# Fitting a nanobody to a bacterial response regulator domain

The target was a bacterial protein containing a response regulatory domain. The site spanned two helices, a strand and the adjoining loops, and the binder was a 112-residue nanobody.

Target sequence: MDKAILCVDDEKSILDSLKGQLKRNLGHDFIIEQAEDAKEAMEVLEELMLEQDIQVVVIVSDWLMPDIKGDEFLTEVHARWPGIKKILLTGHANVDAVQRLTNNDSLYAMLQKPWQEDELINTIQSGL

Starting nanobody: EVQLVESGGGLVQAGGSLRLSCVASGITFSNPLQAWYRQPPGNERDWVATILSREPFYADSVKGRFTVSRDNAKNTLYLQMNSLEPEDTATYYCWDQPNKIWGQGTLVTVSS

All structures and outcomes here were computed, and none was tested by experiment. Residues are numbered sequentially along each chain, without antibody numbering conventions. Every mutation was in the binder, and each design was built from and compared with the running best, initially the starting nanobody.

## The loops facing the target's first helix and strand

Design 1 combined Ala35→Asp in CDR1 with Lys100→Arg in CDR3, and predicted binding was much weaker. Ala35 had grazed target Thr102, while Lys100 had hydrogen-bonded to the backbone of target Leu107 and Tyr108. The variant could not be placed reliably on the target. Burying an acidic group at position 35 may have been costly, but the two mutations could not be separated.

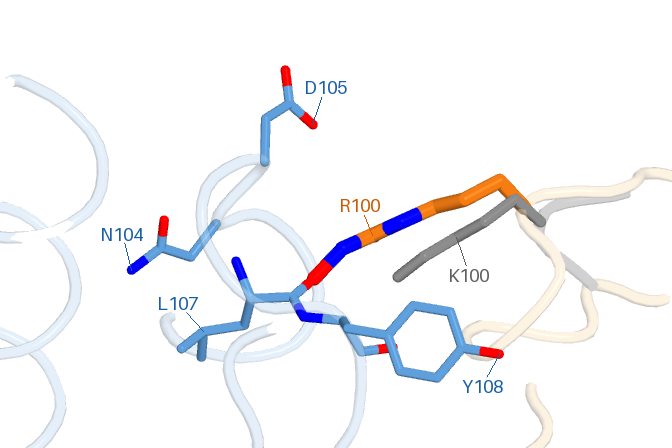
Lys100→Arg near target Asp105, Leu107 and Tyr108, with the old side chain gray, the new one orange and target residues blue. In every panel, a dashed line is a polar contact in that particular model; the text goes by what most predictions agree on, which may be fewer bonds.

The modelled effect of design 2, Leu52→His with Phe57→Ala in CDR2, was severely detrimental. Leu52 had rested against Met110 and Gln112 of the target strand, and Phe57 had covered target Ala93, Asn94, Val95 and Val98. No dependable complex emerged, plausibly because hydrophobic surface was given up at both positions.

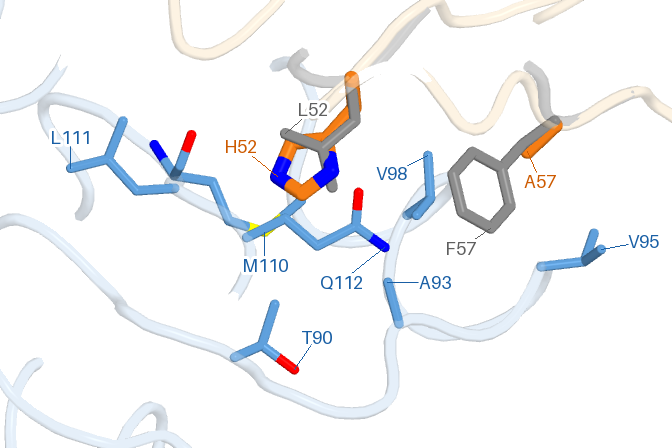
Leu52→His and Phe57→Ala, overlaid on the earlier design's pose, near target Val95, Val98, Met110 and Gln112.

With Phe57→Met alone, design 3 was expected to bind far worse. Again the binding geometry was uncertain. Methionine is hydrophobic but flexible, so the result suggested that the patch around target Val95 and Val98 needed the broad, rigid phenyl ring.

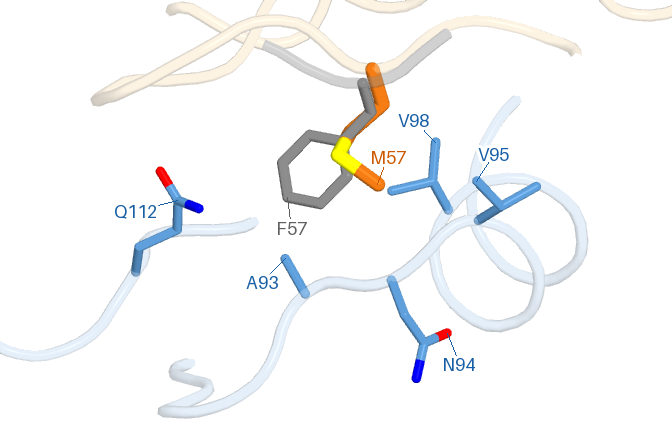
Phe57→Met beside target Ala93, Asn94, Val95 and Val98.

In design 4, Trp95→Ser in CDR3 was predicted to weaken binding greatly. The tryptophan had lain against target Asn103 and hydrogen-bonded to the backbone of target Thr102, whereas serine made no lasting contact. New contacts elsewhere, including a hydrogen bond from binder Tyr37 to target Asn103, apparently could not replace the large ring.

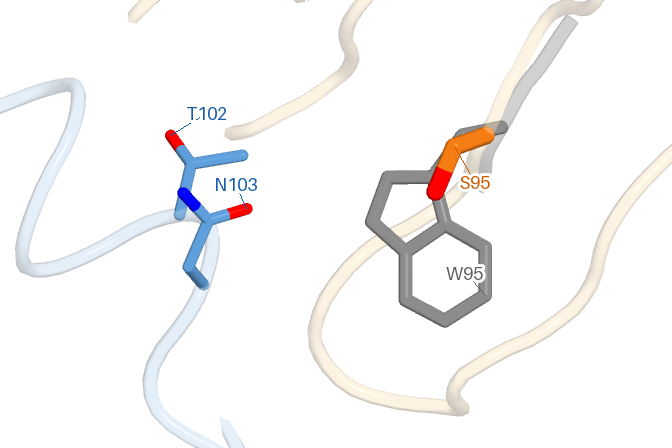
Trp95→Ser beside target Thr102 and Asn103.

## CDR1, CDR2 and the second helix

Predicted binding after Asn31→Arg, the CDR1 mutation of design 5, was much weaker. Asn31 had touched target Glu119, so a positive charge might have seemed a natural partner, yet the model found no trustworthy arrangement. The long, charged side chain may have fitted poorly, although no contacts were available to show this.

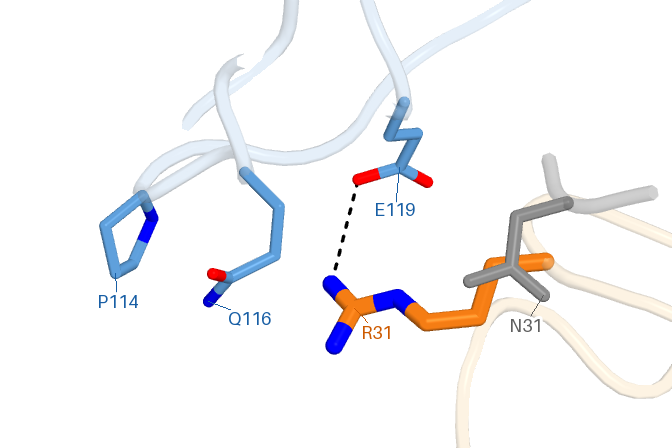
Asn31→Arg near target Pro114, Gln116 and Glu119.

The computed effect of Ser53→Asn and Tyr58→Arg, both in CDR2 of design 6, was detrimental. Ser53 had only brushed target Gln112 and Glu119, and Asn53 formed a hydrogen bond to Gln112. Position 58 stayed marginal to target Val95, and binder Pro32 lost contact with target Leu111. An added hydrogen bond did not guarantee a better design.

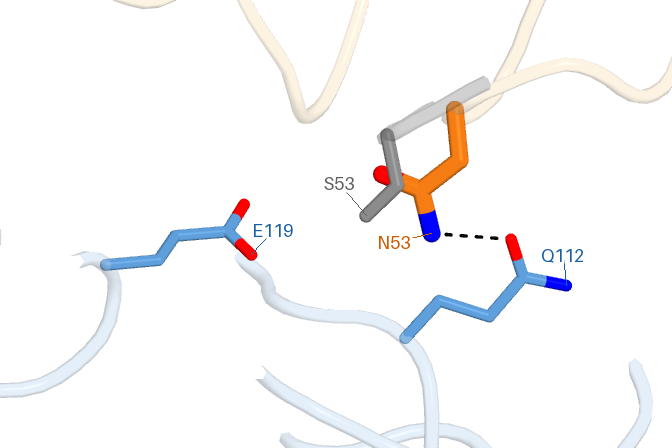
Ser53→Asn near target Gln112 and Glu119.

With Pro32→Ile in CDR1, design 7 was expected to bind about as well as before. Proline had touched target Met110 and Leu111, whereas isoleucine met target Tyr108, Ala109 and Thr123. Binder Gln97 gained hydrogen bonds to the target backbone, but binder Trp95 lost its bond to target Thr102. The changes seemed to cancel, and the starting nanobody remained the running best.

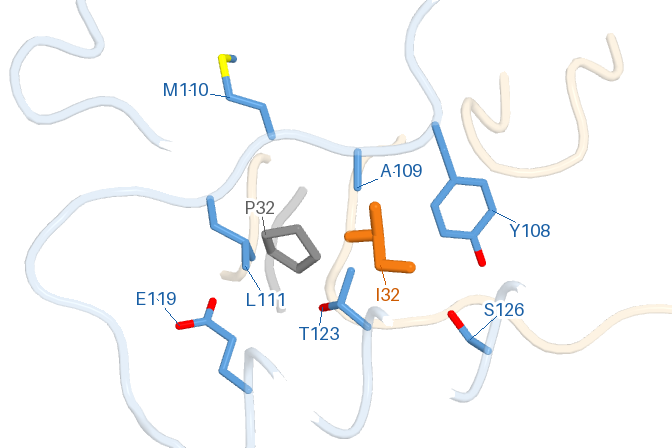
Pro32→Ile among target Tyr108, Ala109, Met110, Leu111 and Thr123.

In design 8, Leu33→Asn in CDR1 was predicted to strengthen binding. Leucine had leaned on target Thr102. Asparagine instead lay against target Ala109 and Met110 and hydrogen-bonded to the Met110 backbone. Binder Gln97 also gained bonds to the backbone of target Asn104 and Leu107, and binder Lys100 reached target Asp105. Closer engagement of the strand and its preceding loop probably helped. This became the running best.

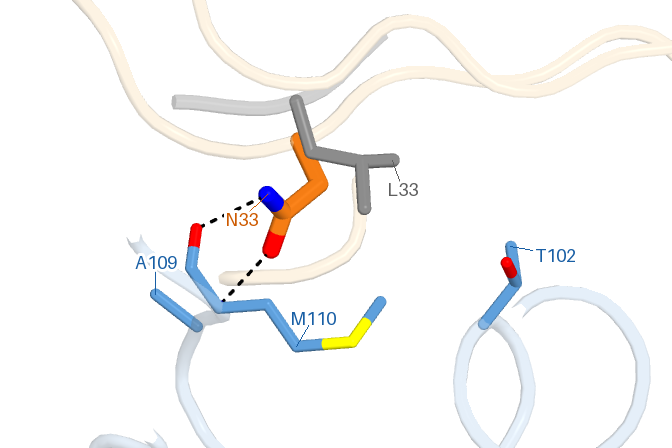
Leu33→Asn beside target Thr102, Ala109 and Met110.

## Target Gln112 and the loop under CDR3

Modelled binding after Glu55→Ser in CDR2 and Trp95→Asn, in design 9, was far weaker. Serine preserved the glutamate's hydrogen bond to target Gln112, but Asn95 kept none of the tryptophan's contacts with target Thr102 and Asn103. Binder Thr50 also lost its hydrogen bond to target Thr102. Given design 4, removal of the ring was the likelier cause.

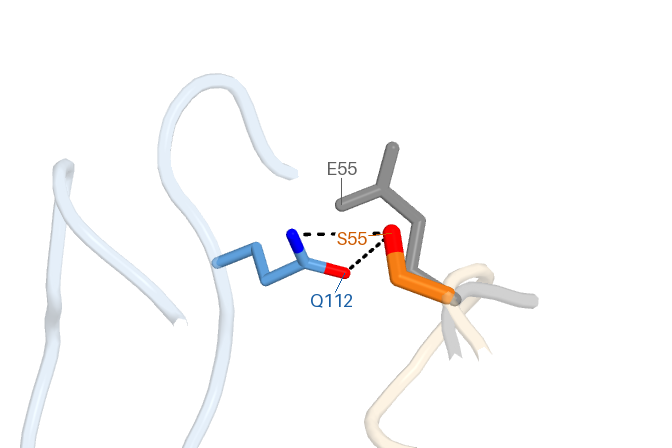
Glu55→Ser beside target Gln112.

The predicted effect of design 10, Glu55→Arg with Pro98→Phe in CDR3, was strongly detrimental. Glu55 had hydrogen-bonded to target Gln112, and Pro98 had sat against target Tyr108. One mutation reversed a charge and the other put a bulky ring in place of a loop-stiffening residue. With no credible complex to inspect, neither could be singled out.

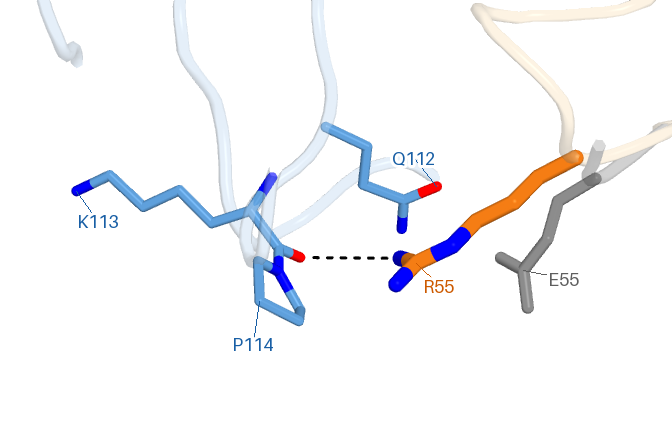
Glu55→Arg near target Gln112, Lys113 and Pro114.

## CDR1 and the surface around target Thr102

With Asn31→Ile and the reversion Asn33→Leu, design 11 was expected to bind better, and it became the running best. Position 31 moved from target Glu119 to Asn122, Thr123 and Ser126 on the same helix. Leu33 gave up the backbone hydrogen bond but touched target Thr102 and Met110. Because this design differed from the start only by Ile31, that residue accounted for the gain over the start, probably by laying a compact nonpolar side chain against the helix.

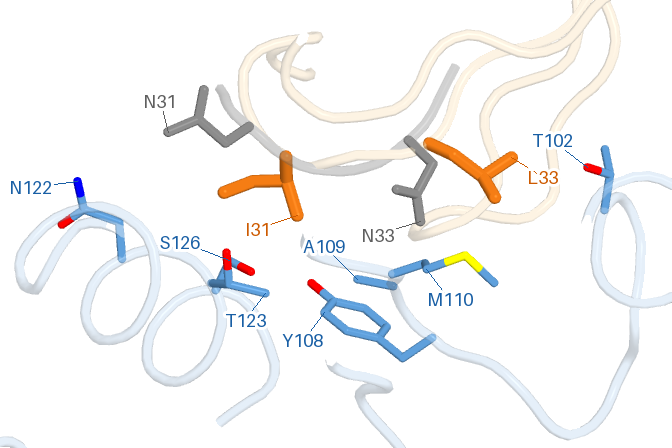
Asn31→Ile and Asn33→Leu near target Thr102, Met110, Asn122, Thr123 and Ser126.

In design 12, Pro32→Tyr was predicted to weaken binding. Proline had contacted target Leu111, but tyrosine merely skimmed target Met110 and Glu119, and binder Arg54 lost a hydrogen bond to the backbone of target Pro114. Since isoleucine had been tolerated here, the aromatic side chain was perhaps too large to seat.

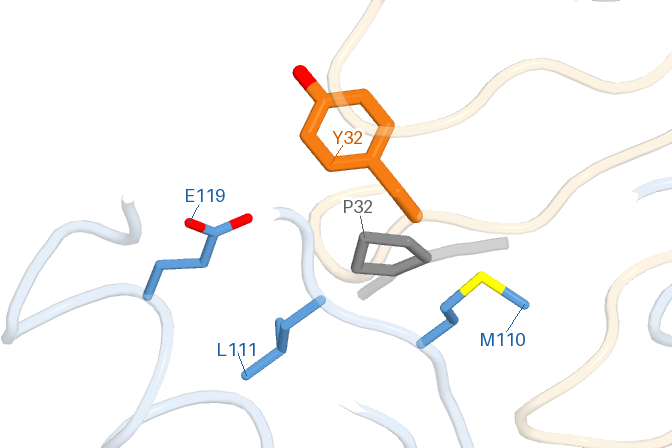
Pro32→Tyr near target Met110, Leu111 and Glu119.

Computed binding after Ala35→Lys and Phe57→His, in design 13, was much weaker. Lysine reached further than alanine and hydrogen-bonded to target Gln99 and Thr102, but binder Tyr37 and Thr50 lost their hold on Thr102. Histidine kept target Val95 and Val98 while losing Ala93 and Asn94. Crowding by lysine, the smaller and more polar ring, or both could have been responsible.

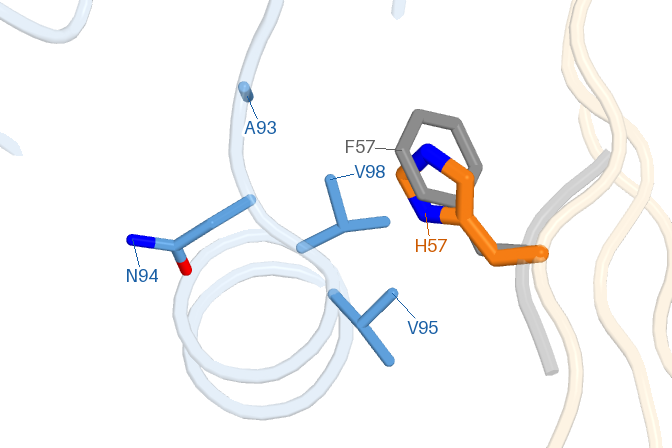
Phe57→His beside target Ala93, Asn94, Val95 and Val98.

The modelled effect of Pro32→Tyr with Pro98→Ala, in design 14, was detrimental. Position 32 traded target Leu111 for Ser126, which binder Ile31 no longer reached. Ala98 still touched target Tyr108, as proline had. Tyr32 alone had already been unfavorable, so the result said little against alanine.

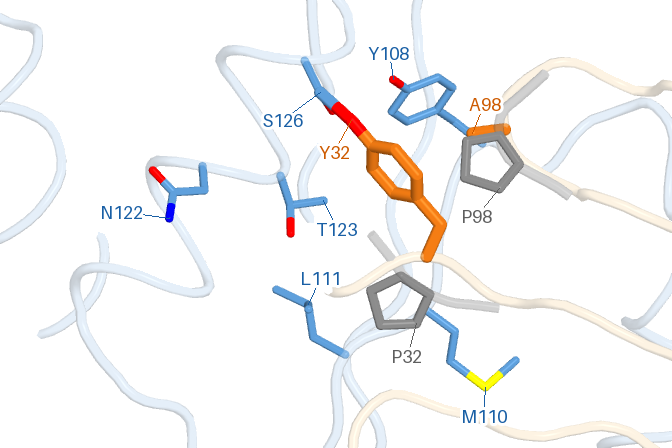
Pro32→Tyr and Pro98→Ala near target Tyr108, Leu111 and Ser126.

With Ile31→Val and Leu33→Phe, design 15 was expected to bind better, and it became the running best. Valine retained only target Thr123 on the helix, while the backbone of binder Ser30 gained a hydrogen bond to target Asn122. Phenylalanine kept target Thr102 and Met110 and added Leu107 and Ala109. The ring plausibly filled this largely nonpolar surface more fully, although neither mutation was tested alone.

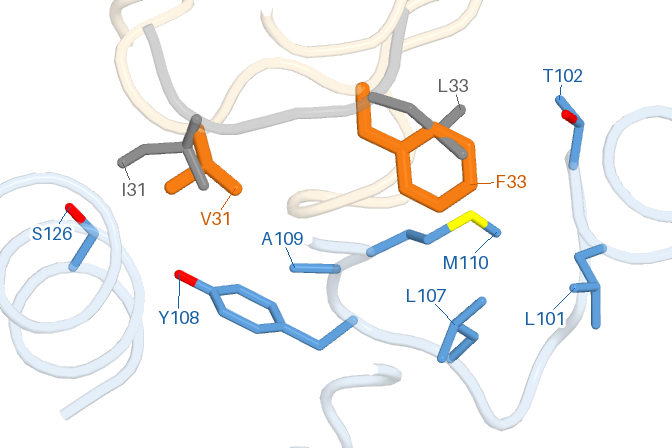
Leu33→Phe and Ile31→Val near target Thr102, Leu107, Ala109, Met110 and Ser126.

In design 16, Trp95→Tyr was predicted to leave binding essentially unchanged, and the mutation was not carried forward. Tyrosine lay against target Asn103 as tryptophan had, and added a hydrogen bond to it. Set against serine and asparagine, this suggested that a large aromatic ring mattered more than its exact identity.

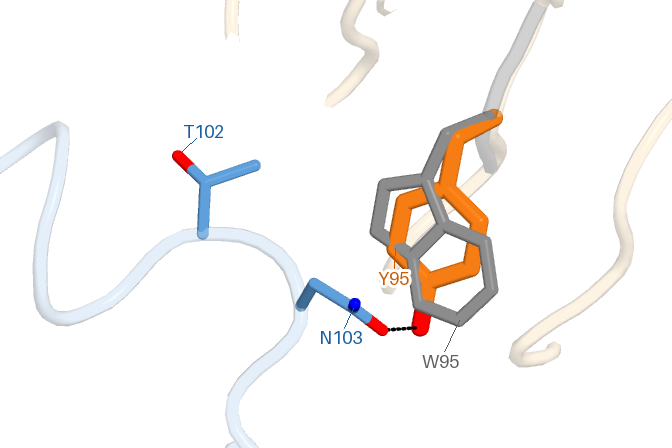
Trp95→Tyr beside target Thr102 and Asn103.

## The interface as a whole

Design 15 was the best overall, with a confidently modelled interface and predicted binding far better than at the start. Its net mutations were Asn31→Val and Leu33→Phe.

Final nanobody: EVQLVESGGGLVQAGGSLRLSCVASGITFSVPFQAWYRQPPGNERDWVATILSREPFYADSVKGRFTVSRDNAKNTLYLQMNSLEPEDTATYYCWDQPNKIWGQGTLVTVSS

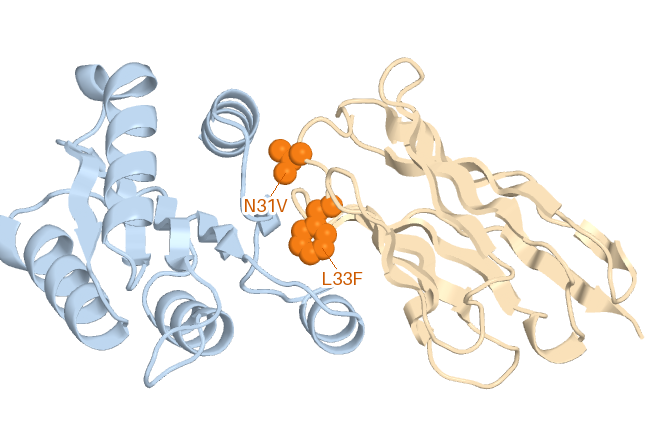
The final complex, with the target pale blue, the binder pale orange and the side chains that differ from the start shown as orange spheres.

The predictions favored aromatic side chains at the center of the binder's interface: Phe57 over target Val95 and Val98, tryptophan or tyrosine at position 95 against target Asn103, and Phe33 between target Thr102 and the strand. Asparagine had also improved on leucine at position 33, so reaching the strand seemed to count more than polarity. Position 31 suited a compact, branched nonpolar residue facing target Thr123, and position 32 accepted proline or isoleucine.

Around these, binder Tyr37, Trp47 and Thr50 covered the target's first helix and Thr102, and Leu52 met the strand. Binder Gln97 and Lys100 hydrogen-bonded to the backbone of the target loop, Glu55 bonded to target Gln112, and Arg54 formed a salt bridge with target Glu119. None of these was mutated alone, so their individual worth remained uncertain.

The predictions argued against replacing Phe57, small polar residues at binder position 95, arginine at 31 and tyrosine at 32. Charged residues at 35 were suspect, though tested only in pairs. Overall, they favored well-fitted rings and compact side chains over extra hydrogen bonds gained at the expense of existing contacts.